# Editing a minibinder against a clostridial DUF985 protein

An isoleucine on a loop, next to a histidine and a glutamate, marks the binding site on this DUF985 domain-containing protein from Clostridium. Aromatic and charged side chains make up much of the surrounding surface. All structures and effects on binding described here came from computation, not experiment.

Target sequence: MCKNKIDAKYFIDKLNLKPHIEGGYFNECLSSEDNYNDNQQLWTSIYFLLEQGDVSRLHILEEDELWYYHAGNSLNIYMISPEGKLTVSKLGLNIDNGETPQVLVPKGYIFGSIMEEEGFCLVGNMVAPGFIYDHFKIVNQKELLSRYPEHKETILKLTKSE

Starting binder, 86 residues: QSALEKMFDVVANNPKLMKMAAEMMDALNADGDYEKAKEIMYAIMKEAHGGDPKAYAETLKEFEGLSDEEKIEAMKKMMKKNGYHH

The two are predicted to dock like this:
Amino acid sequence: MCKNKIDAKYFIDKLNLKPHIEGGYFNECLSSEDNYNDNQQLWTSIYFLLEQGDVSRLHILEEDELWYYHAGNSLNIYMISPEGKLTVSKLGLNIDNGETPQVLVPKGYIFGSIMEEEGFCLVGNMVAPGFIYDHFKIVNQKELLSRYPEHKETILKLTKSE
Amino acid sequence: QSALEKMFDVVANNPKLMKMAAEMMDALNADGDYEKAKEIMYAIMKEAHGGDPKAYAETLKEFEGLSDEEKIEAMKKMMKKNGYHH
């Protein structure tokens, strides 16, 4: 490790991050001890680490999700609203270049991310009410291209090719 | 911790198995294809234990003893535990 340089391995080891099924690394670090309902905690929070080329594929969640920058280089978050409008938010610390250190993904948005910058980005993702698998849906490429042909480039980048 | 749950840790440490788990997630979640997801789950169990017939038999026995609803829940648990974003 270079002196005074913290890399992805530092965070993977120190935060006990595990490989994520979609790519990158994660750990469920905090969750509410109180419940919102019988199936959901009030909130859940994870660390998520992406290295260059890692993809979080386009999906929908029934709850709002906050993304918090923690470390590394900037990360693009792609969102398609229910009306079909594509927005790209850049998560990072360079405010003068249009980056923000936190981003809201509203419930019902189709969203994903890809680490395009060299290196890594470490983020926090908080979901309230707390995350459950049954509220999560990956949107497949065929459906997305049919519904949003105008967003083809983004869709191909953030989905599995056939 | 059951034999299936121990296998989830093996999956997390093996890139080939993680890719197969992602394919299972696509079948179960994106496509809603339980039979395809189940076929992939069997393939994961075989690959995870290929070289340890005793561990494979224990895992297989546990999975086949589950009802269809319980098999779906086991697959969801594997996906949640092994790389679920959110």

The binder met the target through helix 2, helix 5 and its C-terminal tail. Each step edited the best design so far, called the parent.

## A22S+M25L+N82L

In helix 2, A22 grazed target I21, and M25 packed against target I21, E22 and I138. In helix 5, N82 formed a backbone hydrogen bond with target I21. Together, the edits made predicted binding much stronger, and the variant became the parent.

S22 hydrogen-bonded to target K160, L25 lay against target Y133 and I138, and L82 kept the backbone bond while also packing on target I21. The added polar contact and hydrophobic packing probably outweighed contacts lost by binder H86, although no single edit could be credited.

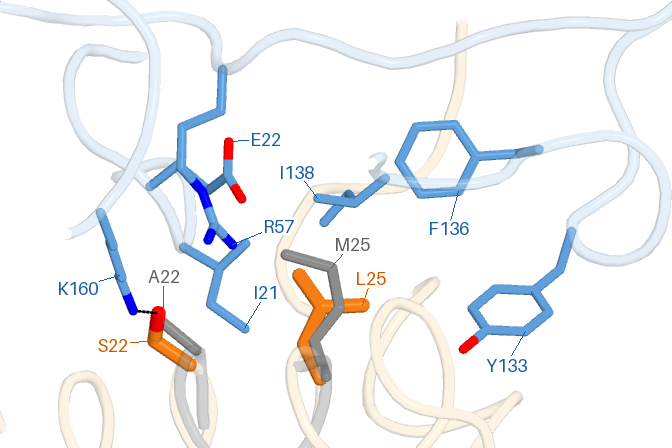
M25L and A22S near target I21, Y133, I138 and K160, with old side chains gray, new ones orange and target residues blue. Throughout, dashed lines are the polar contacts of just the one model drawn; the discussion ignores those that don't recur across predictions.

## H85F

H85, in the tail, only brushed target E28, I46 and F131. The H85F variant was dropped, as it was predicted to bind worse.

F85 packed on target E28, T44 and I46. Covering the E28 carboxylate with a ring that cannot hydrogen-bond to it may have cost more than the packing gained.

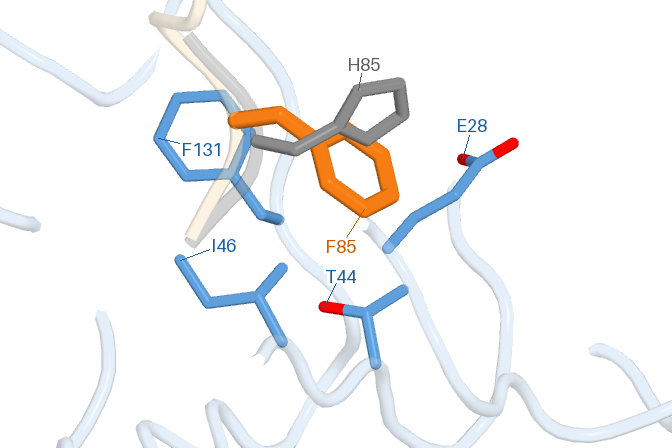
H85F among target E28, T44, I46 and F131.

## S22D+L82V+G83A

S22 bonded to target K160, L82 held target I21, and the backbone of tail residue G83 bonded to target H20. The variant was a far worse predicted binder than the parent and was discarded.

No reliable pose emerged, so new contacts could not be read and the cause remained unassigned.

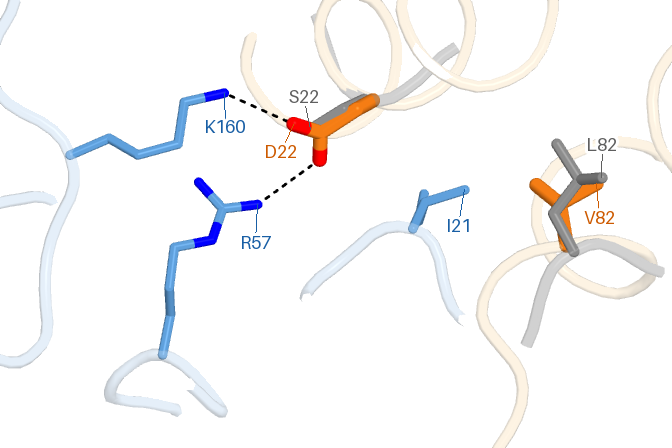
L82V and S22D with target I21, R57 and K160.

## Y84R

Y84, in the tail, packed against target H20, I21, E22 and F136 and hydrogen-bonded to target E22. With Y84R, the modelled complex was less stable, and the parent was retained.

R84 packed only on target F131. A flexible, charged chain probably filled this partly aromatic surface less well than a flat ring.

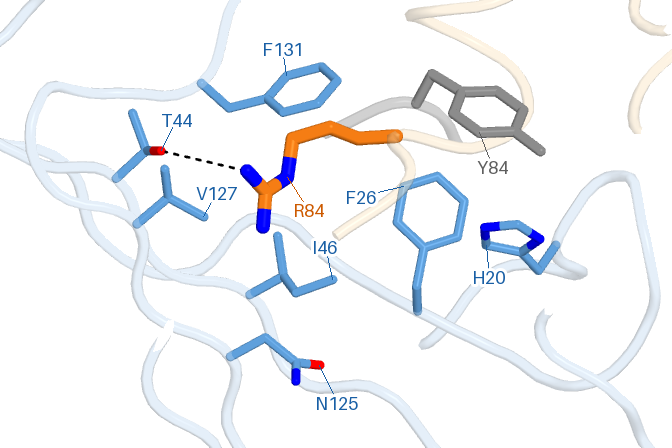
Y84R near target H20, F26, I46 and F131.

## M18E+G32E+L82V

M18, in helix 2, packed on target P19 and I21, loop residue G32 had no stable contact, and L82 held target I21. The edits weakened predicted binding and were not kept.

E32 formed a salt bridge with target K137, and V82 preserved the contacts of leucine. However, E18 barely reached its former partners, and binder A21 and M79 lost their packing on target I21. Thinner coverage of that isoleucine may have outweighed the salt bridge, but the edits were not separated.

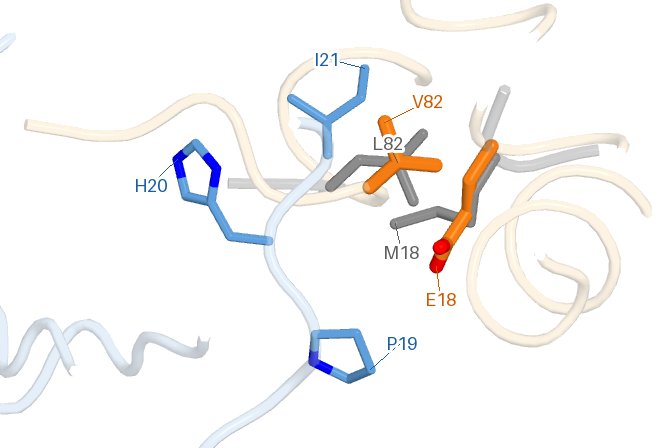
L82V and M18E beside target P19, H20 and I21.

## S22D+K81I+G83N

S22 bonded to target K160, K81 in helix 5 grazed target F26, and the G83 backbone bonded to target H20. This variant was predicted to bind far worse and was dropped.

Again, the binder could not be placed with confidence. Both S22D variants also replaced G83, so neither position could be blamed alone.

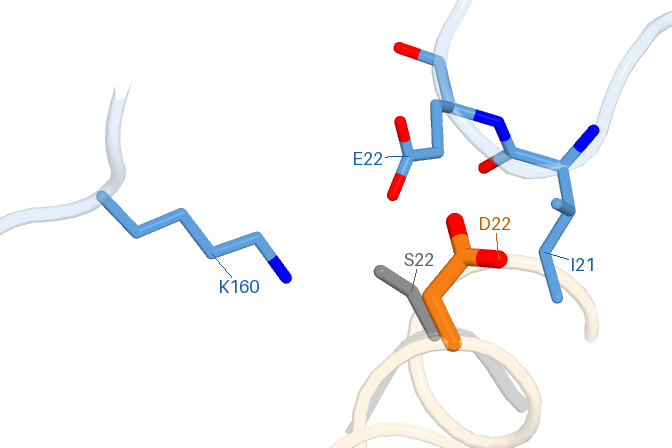
S22D near target I21, E22 and K160, with the variant laid onto the parent's pose.

## A30L

A30, in helix 2, packed on target I138 and bonded through its backbone to target K137. The A30L variant was about as good a predicted binder as the parent, which stayed in place.

L30 kept both contacts and reached target N140, a polar partner that probably offered leucine little. Binder E73 also came close to the like-charged target D134.

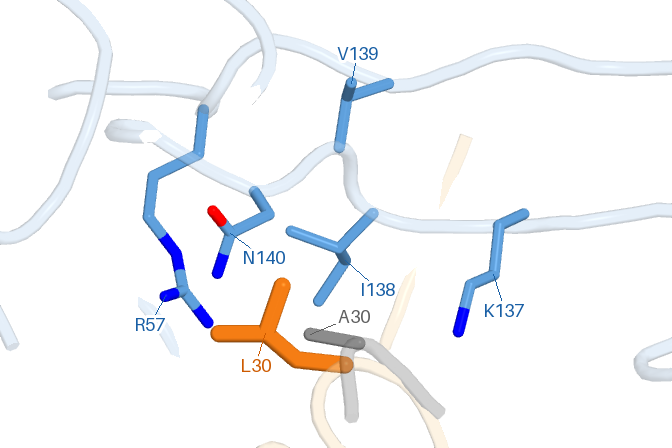
A30L alongside target K137, I138, V139 and N140.

## D26K

D26, in helix 2, formed salt bridges with target R57 and K160. Once the binder acquired D26K, the complex was predicted to be less stable, and the edit was rejected.

K26 barely contacted target R57, and binder S22 lost its bond to target K160. The charge reversal likely replaced attraction with repulsion at this basic patch.

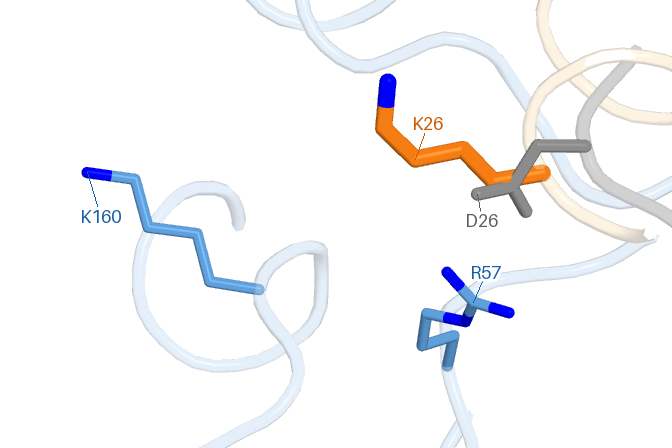
D26K facing target R57 and K160.

## M18R

M18 rested on target P19 and I21. M18R strengthened predicted binding and was carried forward.

R18 packed only on target P19, while binder N29 gained a hydrogen bond to target Y133. Binder M79 lost its packing on target I21, and binder Y84 its bond to target E22. These mixed changes did not clearly explain the gain.

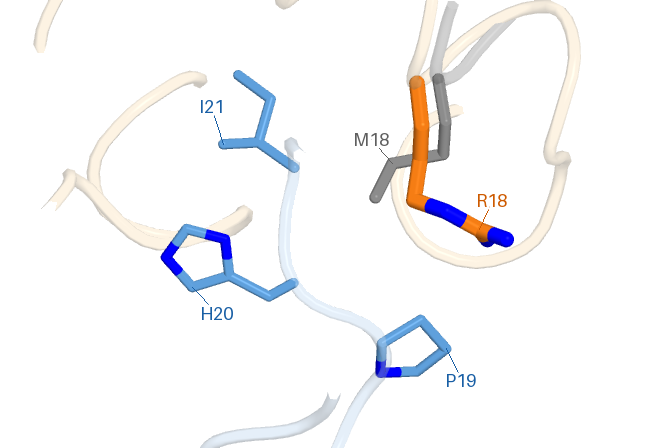
M18R next to target P19, H20 and I21.

## G83M

In this parent, G83 lay in only light contact with target H20, I21 and F26. The G83M variant brought no clear predicted gain or loss and was not adopted.

M83 packed on target H20, I21 and F136, with a backbone bond to target H20. Binder Y84 lost contact with target Y133, which may have offset the added packing.

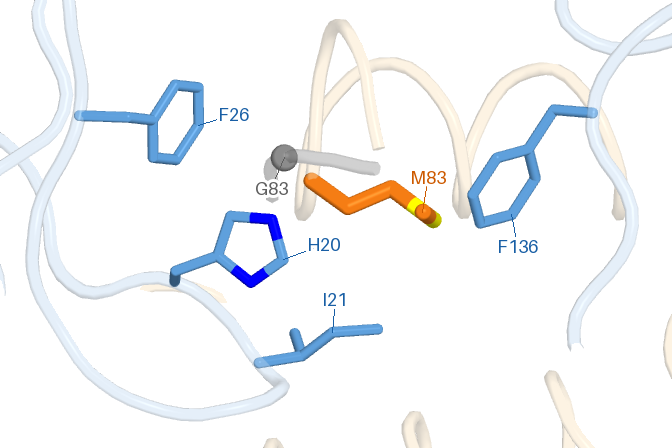
G83M among target H20, I21, F26 and F136.

## G83H

The same glycine, loosely bordered by target H20, I21 and F26, was replaced with histidine. The variant was a much worse predicted binder than the parent and was set aside.

H83 packed on target H20, I21, E22 and F136. Binder Y84 shifted from target Y133 toward target F26 and I46, binder A21 left target I21, and binder S22 lost a bond to target E22. A rigid, polar ring apparently disturbed its neighbors more than flexible methionine had.

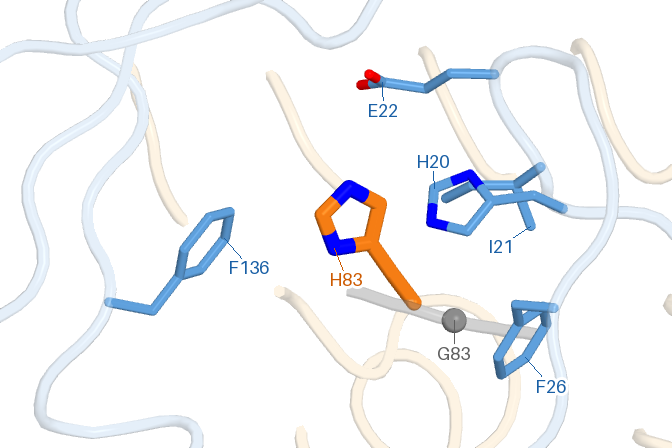
G83H with target H20, I21, E22, F26 and F136.

## H85E

In the current parent, H85 packed against target E22, R57, H59, F136 and I138. With H85E, the modelled complex was far less stable, so histidine stayed.

E85 lost that packing and sat close to target E28, where like charges probably repelled. As with H85F, the replacement seemed a poor neighbor for this glutamate.

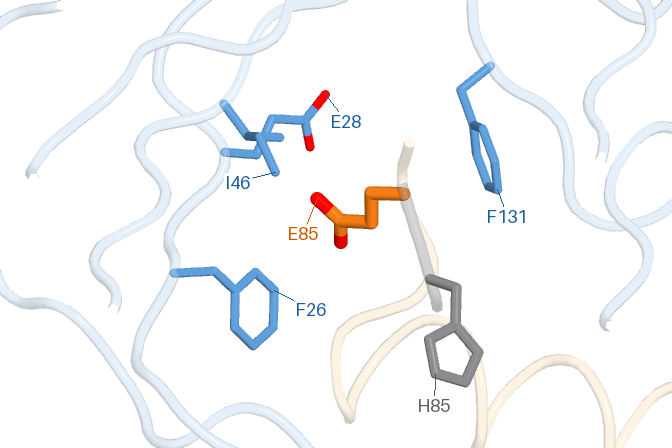
H85E near target F26, E28, I46 and F131, with the parent laid onto the variant's pose.

## A21S+L28F+H86D

In helix 2, A21 packed on target I21 and L28 grazed target Y133. The terminal H86 packed on target I46, E65, N125 and F131 and hydrogen-bonded to target S56 and E65. The edits made predicted binding much weaker and were discarded.

No dependable pose was obtained. An aspartate near target E65 could have been repelled, but the other edits may also have contributed.

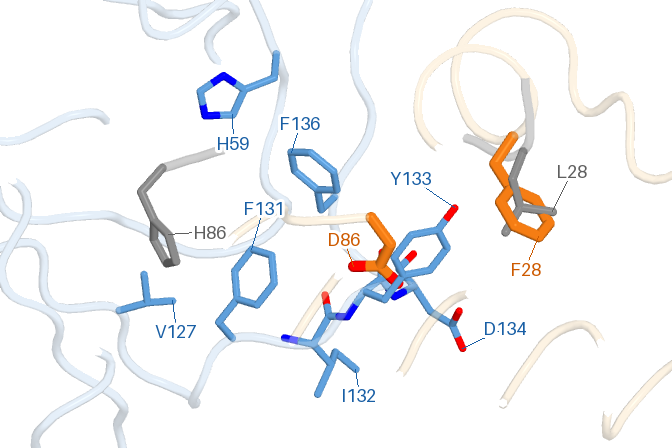
H86D and L28F near target H59, F131, Y133 and F136, with the variant laid onto the parent's pose.

## A12Q

A12, in helix 1, barely reached target P19. The A12Q variant was predicted to bind better and became the parent.

Q12 packed on target K18 and hydrogen-bonded to the backbone of target P19. Binder M79 and Y84 also regained packing on target I21. The longer side chain probably extended the interface by bridging a gap that alanine could not.

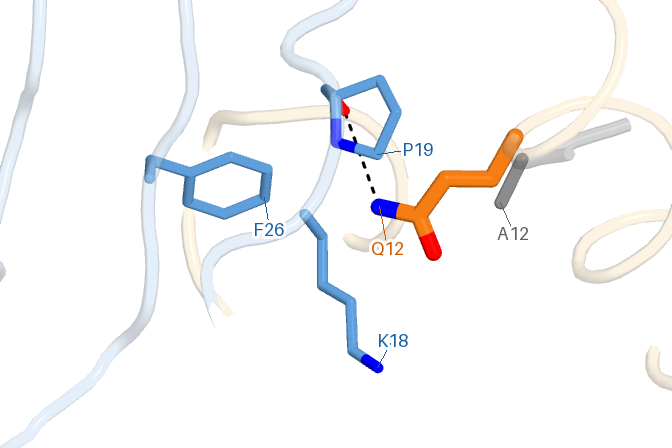
A12Q beside target K18, P19 and F26.

## A30L with Q12 and R18 present

A30 still packed on target I138 and bonded through its backbone to target K137. On this background, A30L gave a worse predicted binder than the parent and was not kept.

L30 added contacts with target V139 and N140, but binder D31 lost its hydrogen bond to target N140. Leucine thus helped on neither background, and here may have displaced a useful polar contact.

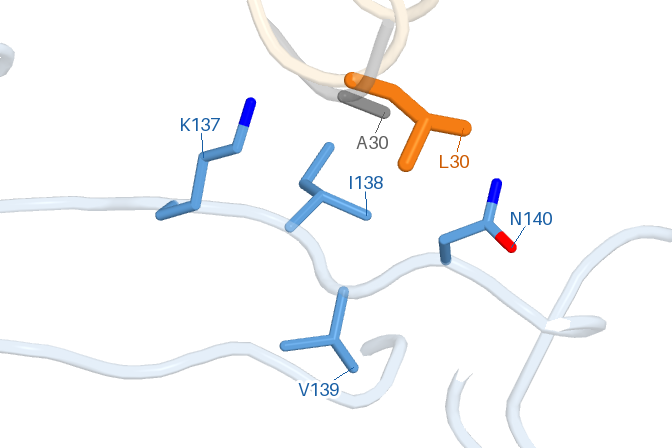
A30L against target K137, I138, V139 and N140.

## The resulting design

The best design carried A12Q+M18R+A22S+M25L+N82L. Its interface was modelled with confidence, and its predicted binding was far better than that of the starting binder.

Final sequence: QSALEKMFDVVQNNPKLRKMASEMLDALNADGDYEKAKEIMYAIMKEAHGGDPKAYAETLKEFEGLSDEEKIEAMKKMMKKLGYHH

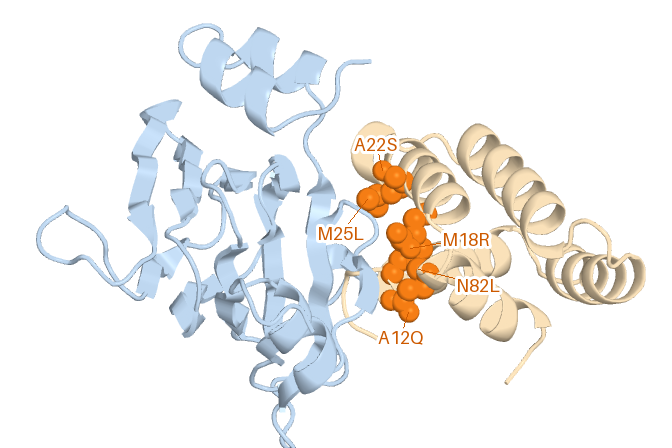
The final complex, with the target pale blue, the binder pale orange and side chains that differ from the start as orange spheres.

## What the target favors

The predictions favored nonpolar packing around target I21, supplied by binder A21, M79 and L82, and against target Y133 and I138, supplied by binder L25. They favored an acid at binder position 26 for target R57 and K160, with serine at 22 as a further hydrogen-bonding partner. Beside target P19, the long polar side chains of binder Q12 and R18 were preferred. Binder N29 bonded to the backbone of target F136 and I138, and binder K76 paired with target D134, though neither was varied.

In the binder's tail, the predictions favored tyrosine at 84 and histidine at 85, with glycine sufficient at 83. They argued against a positive charge at 26 or 84, histidine at 83, and glutamate or phenylalanine at 85. Extra bulk at 30 brought more contacts but no predicted benefit.